# Reshaping a nanobody against the hydrolase TatD

The target, TatD from Pseudomonadota: MIVYDAHCHLEAVRQINSPRPLAVAAVNLQDIIKLDKYRQQNNLAKIGIGIHPWFIDPEVELINYQQQLIAIIETYQPDFIGECGLDYNKPHFEYQQLLCELHCKLAQHYQLPIIFHCVRAYNQLLQIIARYPTLKGMLHGFNSNSEMARQLTKKNISLGIGSLVTNPNTQIYKSVAKLPLEFILVESDSPFMPMTGQEYSTPDDCLTYATAIANQQQKTQQEITCRVNANWIKLFS

The starting nanobody: QVQLVESGGGLVQPGRSLRLSCAASGYTKSFIYSAWYRQAPGKQRELVASILDEDLALYADSVKGRFTISRDNGKNTVYLQMNSLKPEDTAVYYCNVPFLNYWGQGTQVTVSS

Predicted structure:
Amino acid sequence: MIVYDAHCHLEAVRQINSPRPLAVAAVNLQDIIKLDKYRQQNNLAKIGIGIHPWFIDPEVELINYQQQLIAIIETYQPDFIGECGLDYNKPHFEYQQLLCELHCKLAQHYQLPIIFHCVRAYNQLLQIIARYPTLKGMLHGFNSNSEMARQLTKKNISLGIGSLVTNPNTQIYKSVAKLPLEFILVESDSPFMPMTGQEYSTPDDCLTYATAIANQQQKTQQEITCRVNANWIKLFS
Amino acid sequence: QVQLVESGGGLVQPGRSLRLSCAASGYTKSFIYSAWYRQAPGKQRELVASILDEDLALYADSVKGRFTISRDNGKNTVYLQMNSLKPEDTAVYYCNVPFLNYWGQGTQVTVSS
Repeated sequence: MIVYDAHCHLEAVRQINSPRPLAVAAVNLQDIIKLDKYRQQNNLAKIGIGIHPWFIDPEVELINYQQQLIAIIETYQPDFIGECGLDYNKPHFEYQQLLCELHCKLAQHYQLPIIFHCVRAYNQLLQIIARYPTLKGMLHGFNSNSEMARQLTKKNISLGIGSLVTNPNTQIYKSVAKLPLEFILVESDSPFMPMTGQEYSTPDDCLTYATAIANQQQKTQQEITCRVNANWIKLFS
Repeated sequence: QVQLVESGGGLVQPGRSLRLSCAASGYTKSFIYSAWYRQAPGKQRELVASILDEDLALYADSVKGRFTISRDNGKNTVYLQMNSLKPEDTAVYYCNVPFLNYWGQGTQVTVSS
């Protein structure tokens, strides 16, 4: 069975044993050329453009980031906005919020799905998203309780579930049984976020994560795979 | 063929105001994204203000709070209201629509006592 990958990075595409629909996110604007080339060579790929909060250049003014993003969107026609968002552990958190809001504005304007990074900033992210009622998207790496999931899904933000669902000590392991299936997506975040004992992750690992979800939801692997793949198509098509 | 014509420049004293206009012709749709740039002698052209649709306006730090970009899609016209002008605002001002790679002749703004 093939599970579609809702979030990975360009390095992942070199280590796929079973080809699949996958969403490949940028972390900076320079990624677009390589991503577009990859998409031209692989009709299963969706590509995204965004400024990940780890890669903000604080010397670039917001107006210049807007111009660069618009120029890239108009030239390359990416399939989604992302990866972007908030990371409280990283510098320039106020500027992160301005850029995150810029990505939301562009995603709503261009009617593109948006893929969020969010670390220790769920409340700030929800406040931003509330101003953009027609957004659809995904929070990648979801690792919180069912109440936070409810708040995100009410705003049409799906939940990206990766390797942490296999670890009994995580919030997502404890909450996944209660999550709404119509908002669940599976992701590798490849090459990052490997399972315990692995050096790196691959998109092929998504089957293991879907199996863990199936066990927790008391459903078959086939049922979960069909549902998460349908959710992937709905978000990225 | 798209043409962009800037107007409204002139010589003014510091602290005064000017309103620039950019008229577009040959464009069959409303502007989605419009921008004002300026180029002072011996300097690179810099982005000053931009607007996406009618409500998503951004400004360079050097003009924030003093300049206002707006547009009238019914007239295919973009405006730049420039208040509290300073000598460092002296430049040729251009409007631009990305992806068309068209630049008009610009309009000269000179701020001098």

The site is mostly helical. One stretch of the target, from Glu61 to Glu74, mixes greasy Leu62, Ile63 and Ile70 with polar Gln66 and Gln67, and another supplies Lys105, Leu106, His109 and Tyr110. Every structure and outcome here is computed rather than measured.

Residues are numbered sequentially along each chain, not by an antibody scheme. Each step changes the reference, the best design so far, beginning with the starting nanobody.

## 1. L52Q and L58S

The short version for L52Q with L58S: likely much worse binding. In the binder's CDR2, Leu52 rests against target Ile70 and His109, while Leu58 covers Leu62, Ile63 and Gln66. With both made polar, the nanobody has no reliable placement. Lost hydrophobic contact is a plausible cause, though neither change is tested alone.

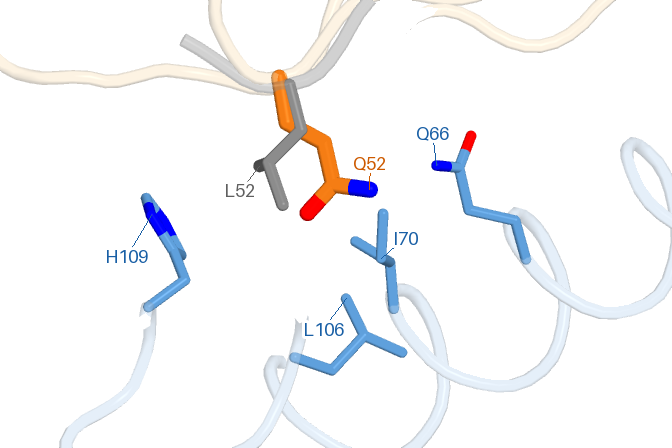
L52Q overlaid on the reference pose near Gln66, Ile70, Leu106 and His109, with the old side chain gray, the new one orange and target residues blue. The close-ups each come from a single predicted structure, whose polar contacts are dashed; some don't hold up in repeat predictions, and the text doesn't count them.

## 2. I32F, S50D and L58S

The binder with I32F, S50D and L58S is predicted to badly underperform the reference. Its Ile32, in CDR1, lies against target His109, and its Ser50 touches Ile63 and hydrogen-bonds to Gln66. The variant has no dependable pose. Placing a charge beside greasy Ile63 and shrinking Leu58 could both be costly.

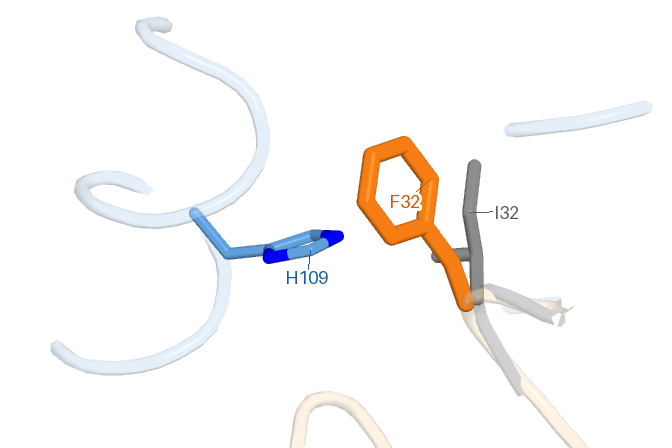
I32F overlaid on the reference pose beside target His109.

## 3. D53S, F99L and N101D

As for D53S, F99L and N101D, the binder ends up with much better predicted binding. Ser53 only grazes target His109, where Asp53 made a hydrogen bond. In CDR3, Leu99 keeps the contact Phe99 had with target Glu74, while position 101 stays off the interface.

Elsewhere, binder Tyr37 gains a hydrogen bond to Gln67, Leu52 reaches Tyr110, and Asp55 forms a backbone hydrogen bond with Lys105. This suggests a better overall seating, which cannot be credited to one change. The variant becomes the reference.

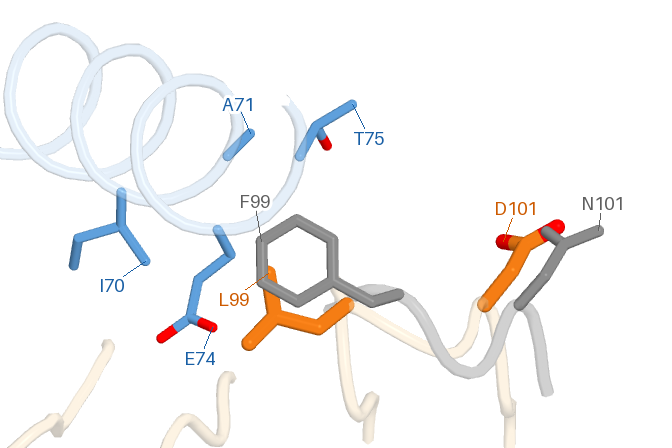
F99L and N101D with target Ile70, Ala71, Glu74 and Thr75.

## 4. L58Y and L99F

Combining L58Y with L99F is a large predicted loss for binding. Aromatic rings replace the binder leucines at target Leu62, Ile63 and Gln66 and at Glu74, and no trustworthy complex emerges. The rings may be too bulky for this fit.

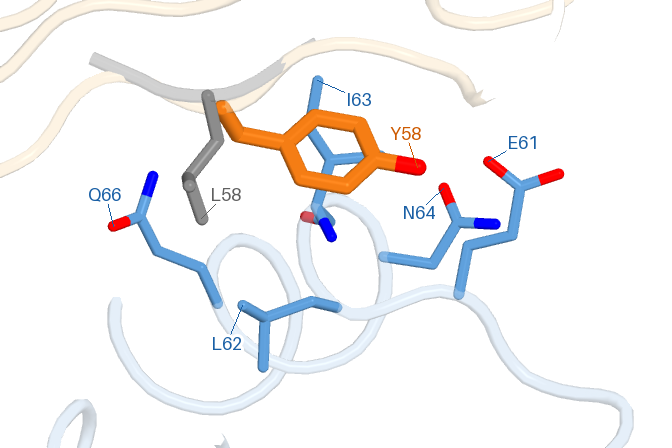
L58Y overlaid on the reference pose near target Glu61 to Asn64 and Gln66.

## 5. S53V

Applied to the reference, S53V is expected to strongly disfavor binding. Binder Ser53 only brushes target His109, yet valine leaves the pose unresolved. So light a contact does not explain this; perhaps the CDR2 loop accommodates a branched, nonpolar residue poorly here.

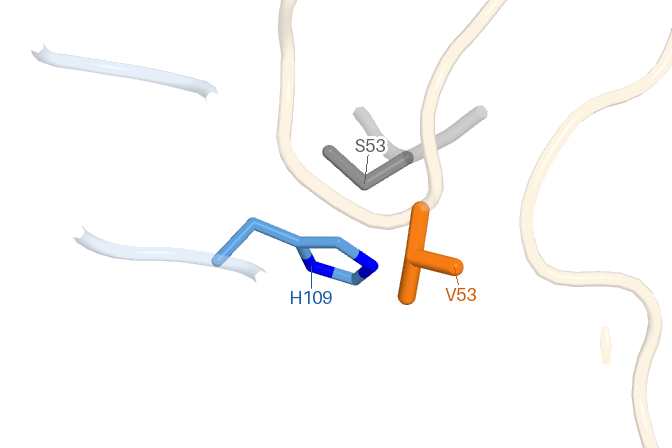
S53V beside target His109.

## 6. Y33L and L56I

Think of Y33L with L56I as a major downgrade to predicted binding. Binder Tyr33 lies across target Gln67 and Ile70 and hydrogen-bonds to Gln67, which leucine's side chain cannot do. Binder Leu56 nestles against Lys105, Leu106 and His109. The variant lacks a credible pose, and either change could be responsible.

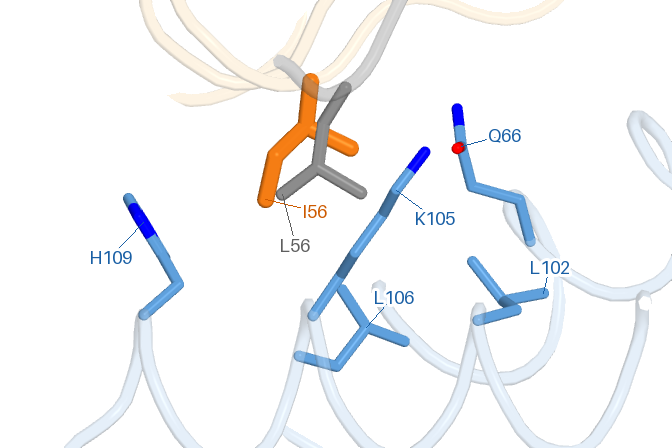
L56I with target Gln66, Leu102, Lys105, Leu106 and His109.

## 7. L56V

The short version for L56V: likely far worse binding. This change alone unsettles the pose. Valine is hydrophobic but shorter, and like isoleucine it branches next to the backbone. Leucine's shape therefore seems to matter for reaching target Lys105, Leu106 and His109.

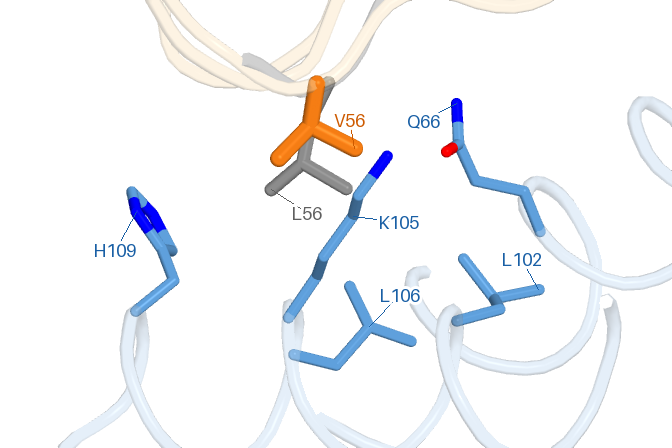
L56V with target Gln66, Leu102, Lys105, Leu106 and His109.

## 8. K29R and S34V

The binder with K29R and S34V is predicted to outbind the reference. Neither CDR1 position touches the target consistently, before or after, so contacts do not explain the gain. Both changes enter the reference.

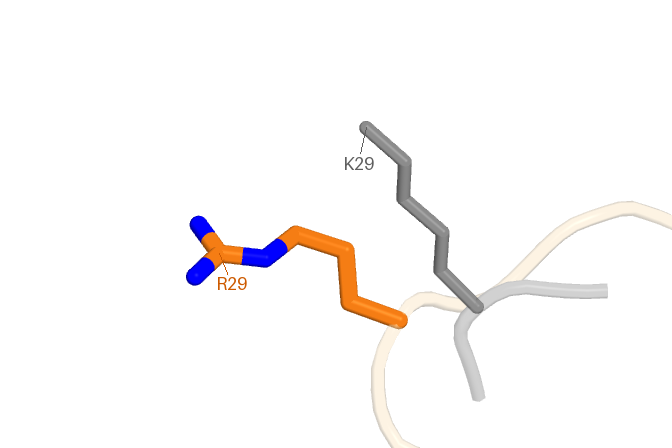
K29R, with no target residue close enough to draw.

## 9. I32K and L100K

As for I32K and L100K, the modelled binder ends up binding better. Binder Ile32 has no lasting target contact by now, whereas Lys32 forms a salt bridge with target Glu74. Position 100, in CDR3, stays clear of the target. The charge pairing may help, but the changes are not separated. Both are carried forward.

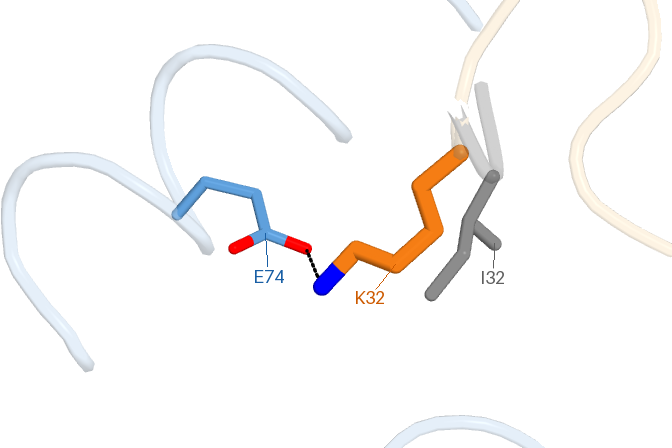
I32K with target Glu74.

## 10. Y59Q

Y59Q is a predicted gain for binding. At the end of CDR2, Tyr59 skims target Glu61 and Ile63, and Gln59 skims only Ile63. A slimmer, flexible side chain may suit this edge, though the contacts offer little explanation. Gln59 joins the reference.

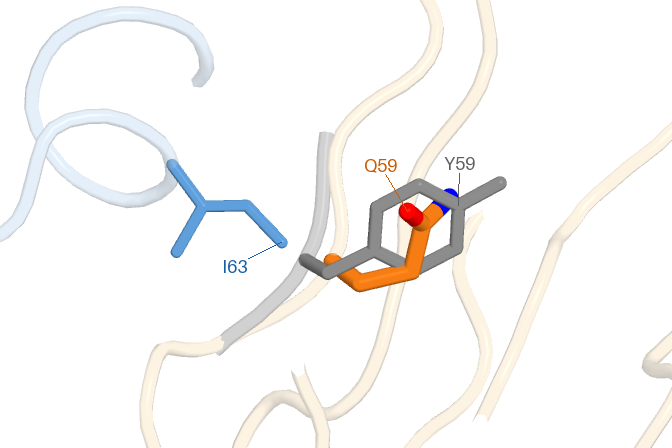
Y59Q with target Ile63.

## 11. K32N and P98T

Applied to the reference, K32N with P98T is expected to disfavor binding. Binder Lys32 no longer holds its salt bridge steadily in this reference, and Asn32 just grazes target Glu74. Pro98 leans on target Gln67, a contact Thr98 loses. Giving up proline may also loosen CDR3.

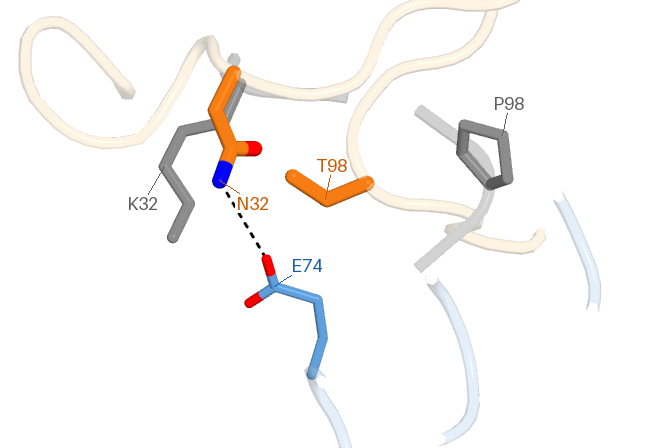
P98T and K32N near target Glu74, with the old binder overlaid on the new pose.

## 12. A57T and Q59Y

Think of A57T with Q59Y as a steep downgrade to predicted binding. Binder position 57 stays off the target, Tyr59 brushes Ile63 as Gln59 does, and binder Leu47 even gains contact with Gln67. The contacts leave the drop unexplained. Its direction agrees with step 10, but Thr57 may contribute.

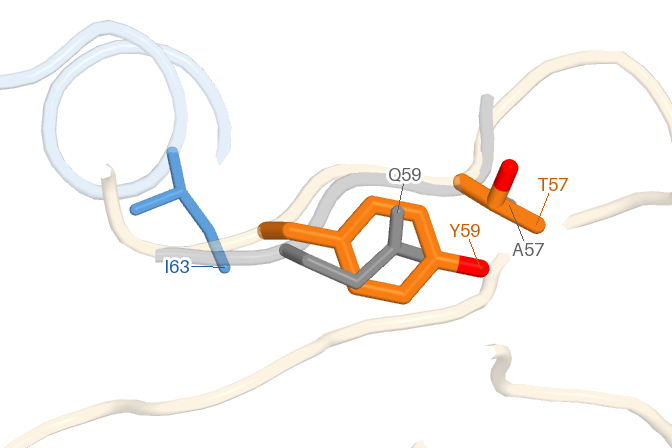
Q59Y and A57T with target Ile63.

## 13. L52I, S53H and L56K

The short version for L52I, S53H and L56K: likely much worse binding. All three CDR2 positions meet target His109, and the variant finds no convincing pose. Lys56 would bring a positive charge near target Lys105, while Ile52 reshapes the contact with Ile70 and Tyr110 and His53 adds bulk. Any of these could hurt.

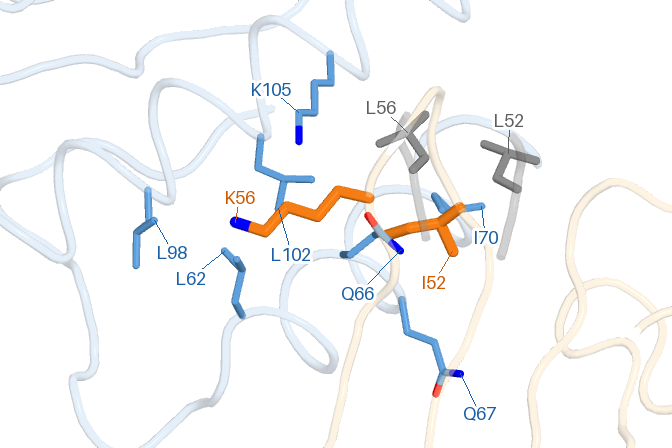
L56K and L52I overlaid on the reference pose, with target residues including Gln66, Ile70, Leu102 and Lys105.

## 14. L52V, L58Q and L99I

The binder with L52V, L58Q and L99I is predicted to fall far short of the reference. Val52 keeps target His109 but loses Ile70 and Tyr110. Gln58 retains leucine's partners and adds a hydrogen bond to Gln66, and Ile99, like Leu99, meets Ile70, Ala71 and Glu74. The shorter reach at 52 is one suspect, and a polar amide over greasy Leu62 and Ile63 is another.

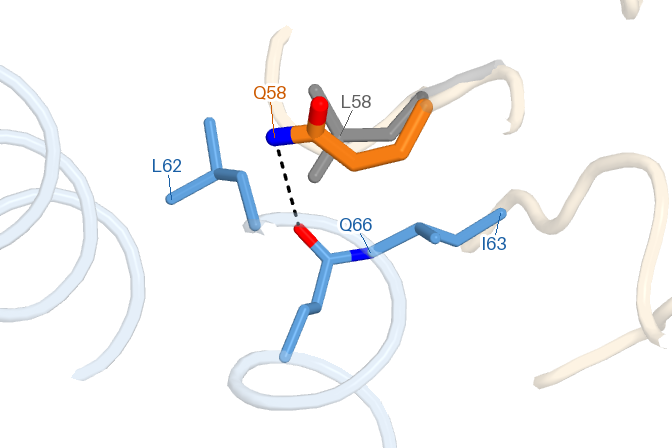
L58Q with target Leu62, Ile63 and Gln66.

## 15. L56K, L58M and P98A

As for L56K, L58M and P98A, the binder ends up with far worse predicted binding and no settled pose. Lys56 again risks repulsion from target Lys105, Met58 puts a floppier chain at Leu62 and Ile63, and Ala98 removes the ring that meets Gln67. Their separate effects are unknown.

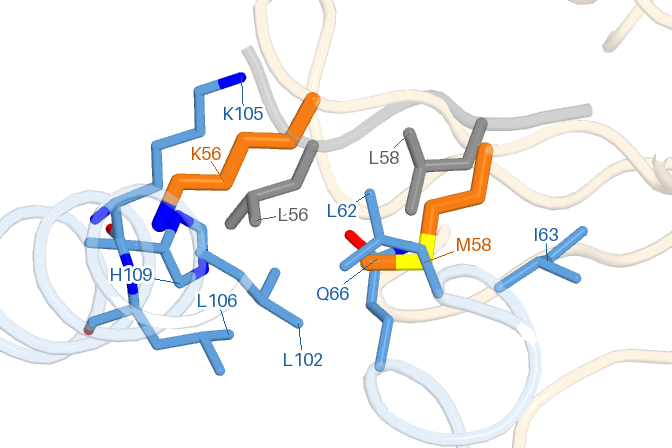
L58M and L56K overlaid on the reference pose, with target residues including Leu62, Ile63, Lys105 and His109.

## 16. L58Y

L58Y alone is a large predicted loss for binding. Tyrosine keeps target Ile63 but gives up Leu62 and Gln66. The damage spreads: binder Tyr37 and Ser50 lose their hydrogen bonds to Gln67 and Gln66, and Leu47 leaves Ile63. The larger ring probably pushes this part of the interface out of register.

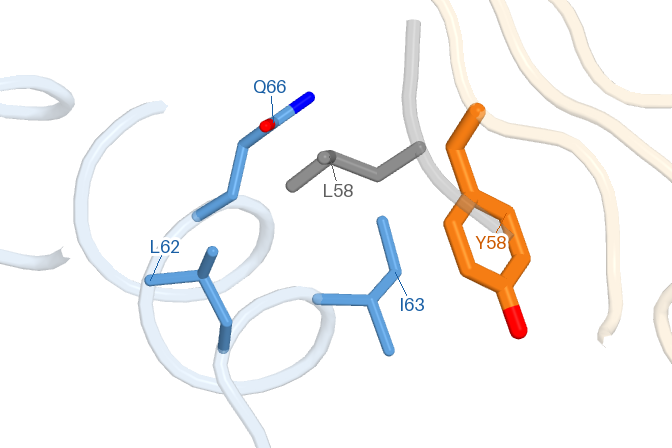
L58Y with target Leu62, Ile63 and Gln66.

## 17. K32I and L99F

Applied to the reference, K32I with L99F is expected to disfavor binding. Neither residue at binder position 32 holds a consistent contact. Phe99 keeps target Glu74 but loses Ile70 and Ala71, suggesting that leucine fits this helix better, though removing the lysine may also matter.

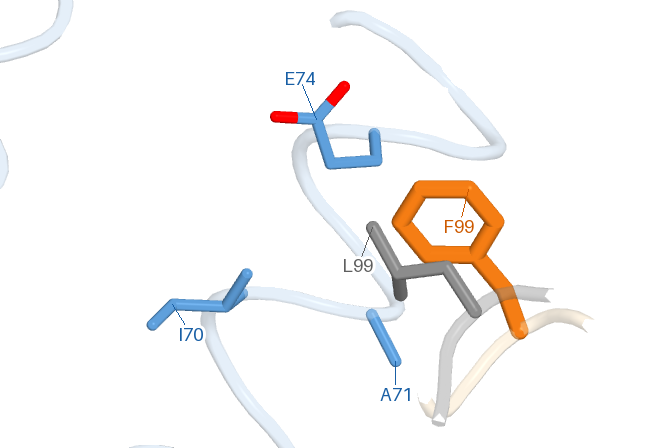
L99F with target Ile70, Ala71 and Glu74.

## What this target wants

The best design is the reference from step 10, carrying K29R, I32K, S34V, D53S, Y59Q, F99L, L100K and N101D. Its interface is modelled with confidence, and its predicted binding is far better than at the start.

Its sequence: QVQLVESGGGLVQPGRSLRLSCAASGYTRSFKYVAWYRQAPGKQRELVASILSEDLALQADSVKGRFTISRDNGKNTVYLQMNSLKPEDTAVYYCNVPLKDYWGQGTQVTVSS

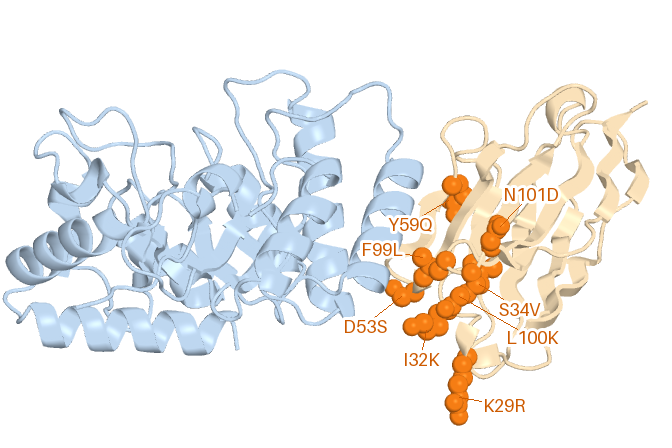
The final complex, with the target pale blue, the binder pale orange and side chains that differ from the start as orange spheres.

The predictions favor four binder leucines: Leu52 against Ile70, His109 and Tyr110; Leu56 against Lys105, Leu106 and His109; Leu58 against Leu62, Ile63 and Gln66; and Leu99 against Ile70, Ala71 and Glu74. The evidence is most direct at 56 and 58, where single changes fare badly.

Around them, the favored design uses binder Tyr33 and Pro98 to cover target Gln67, and Leu47 to cover Ile63. Binder Tyr37 and Ser50 hydrogen-bond to Gln67 and Gln66. Binder Asp55 and Asp61 make backbone hydrogen bonds with target Lys105 and Glu61, the latter despite like charges.

At the edges, the predictions prefer serine to valine at 53 and glutamine to tyrosine at 59. Lysine at 32 accompanies better results, although its salt bridge is not dependable. They argue against shortening Leu56 or putting tyrosine at 58 and, less directly, against polar replacements for the CDR2 leucines or phenylalanine at 99. Being hydrophobic does not appear to be enough here, because the side chain's shape must also fit.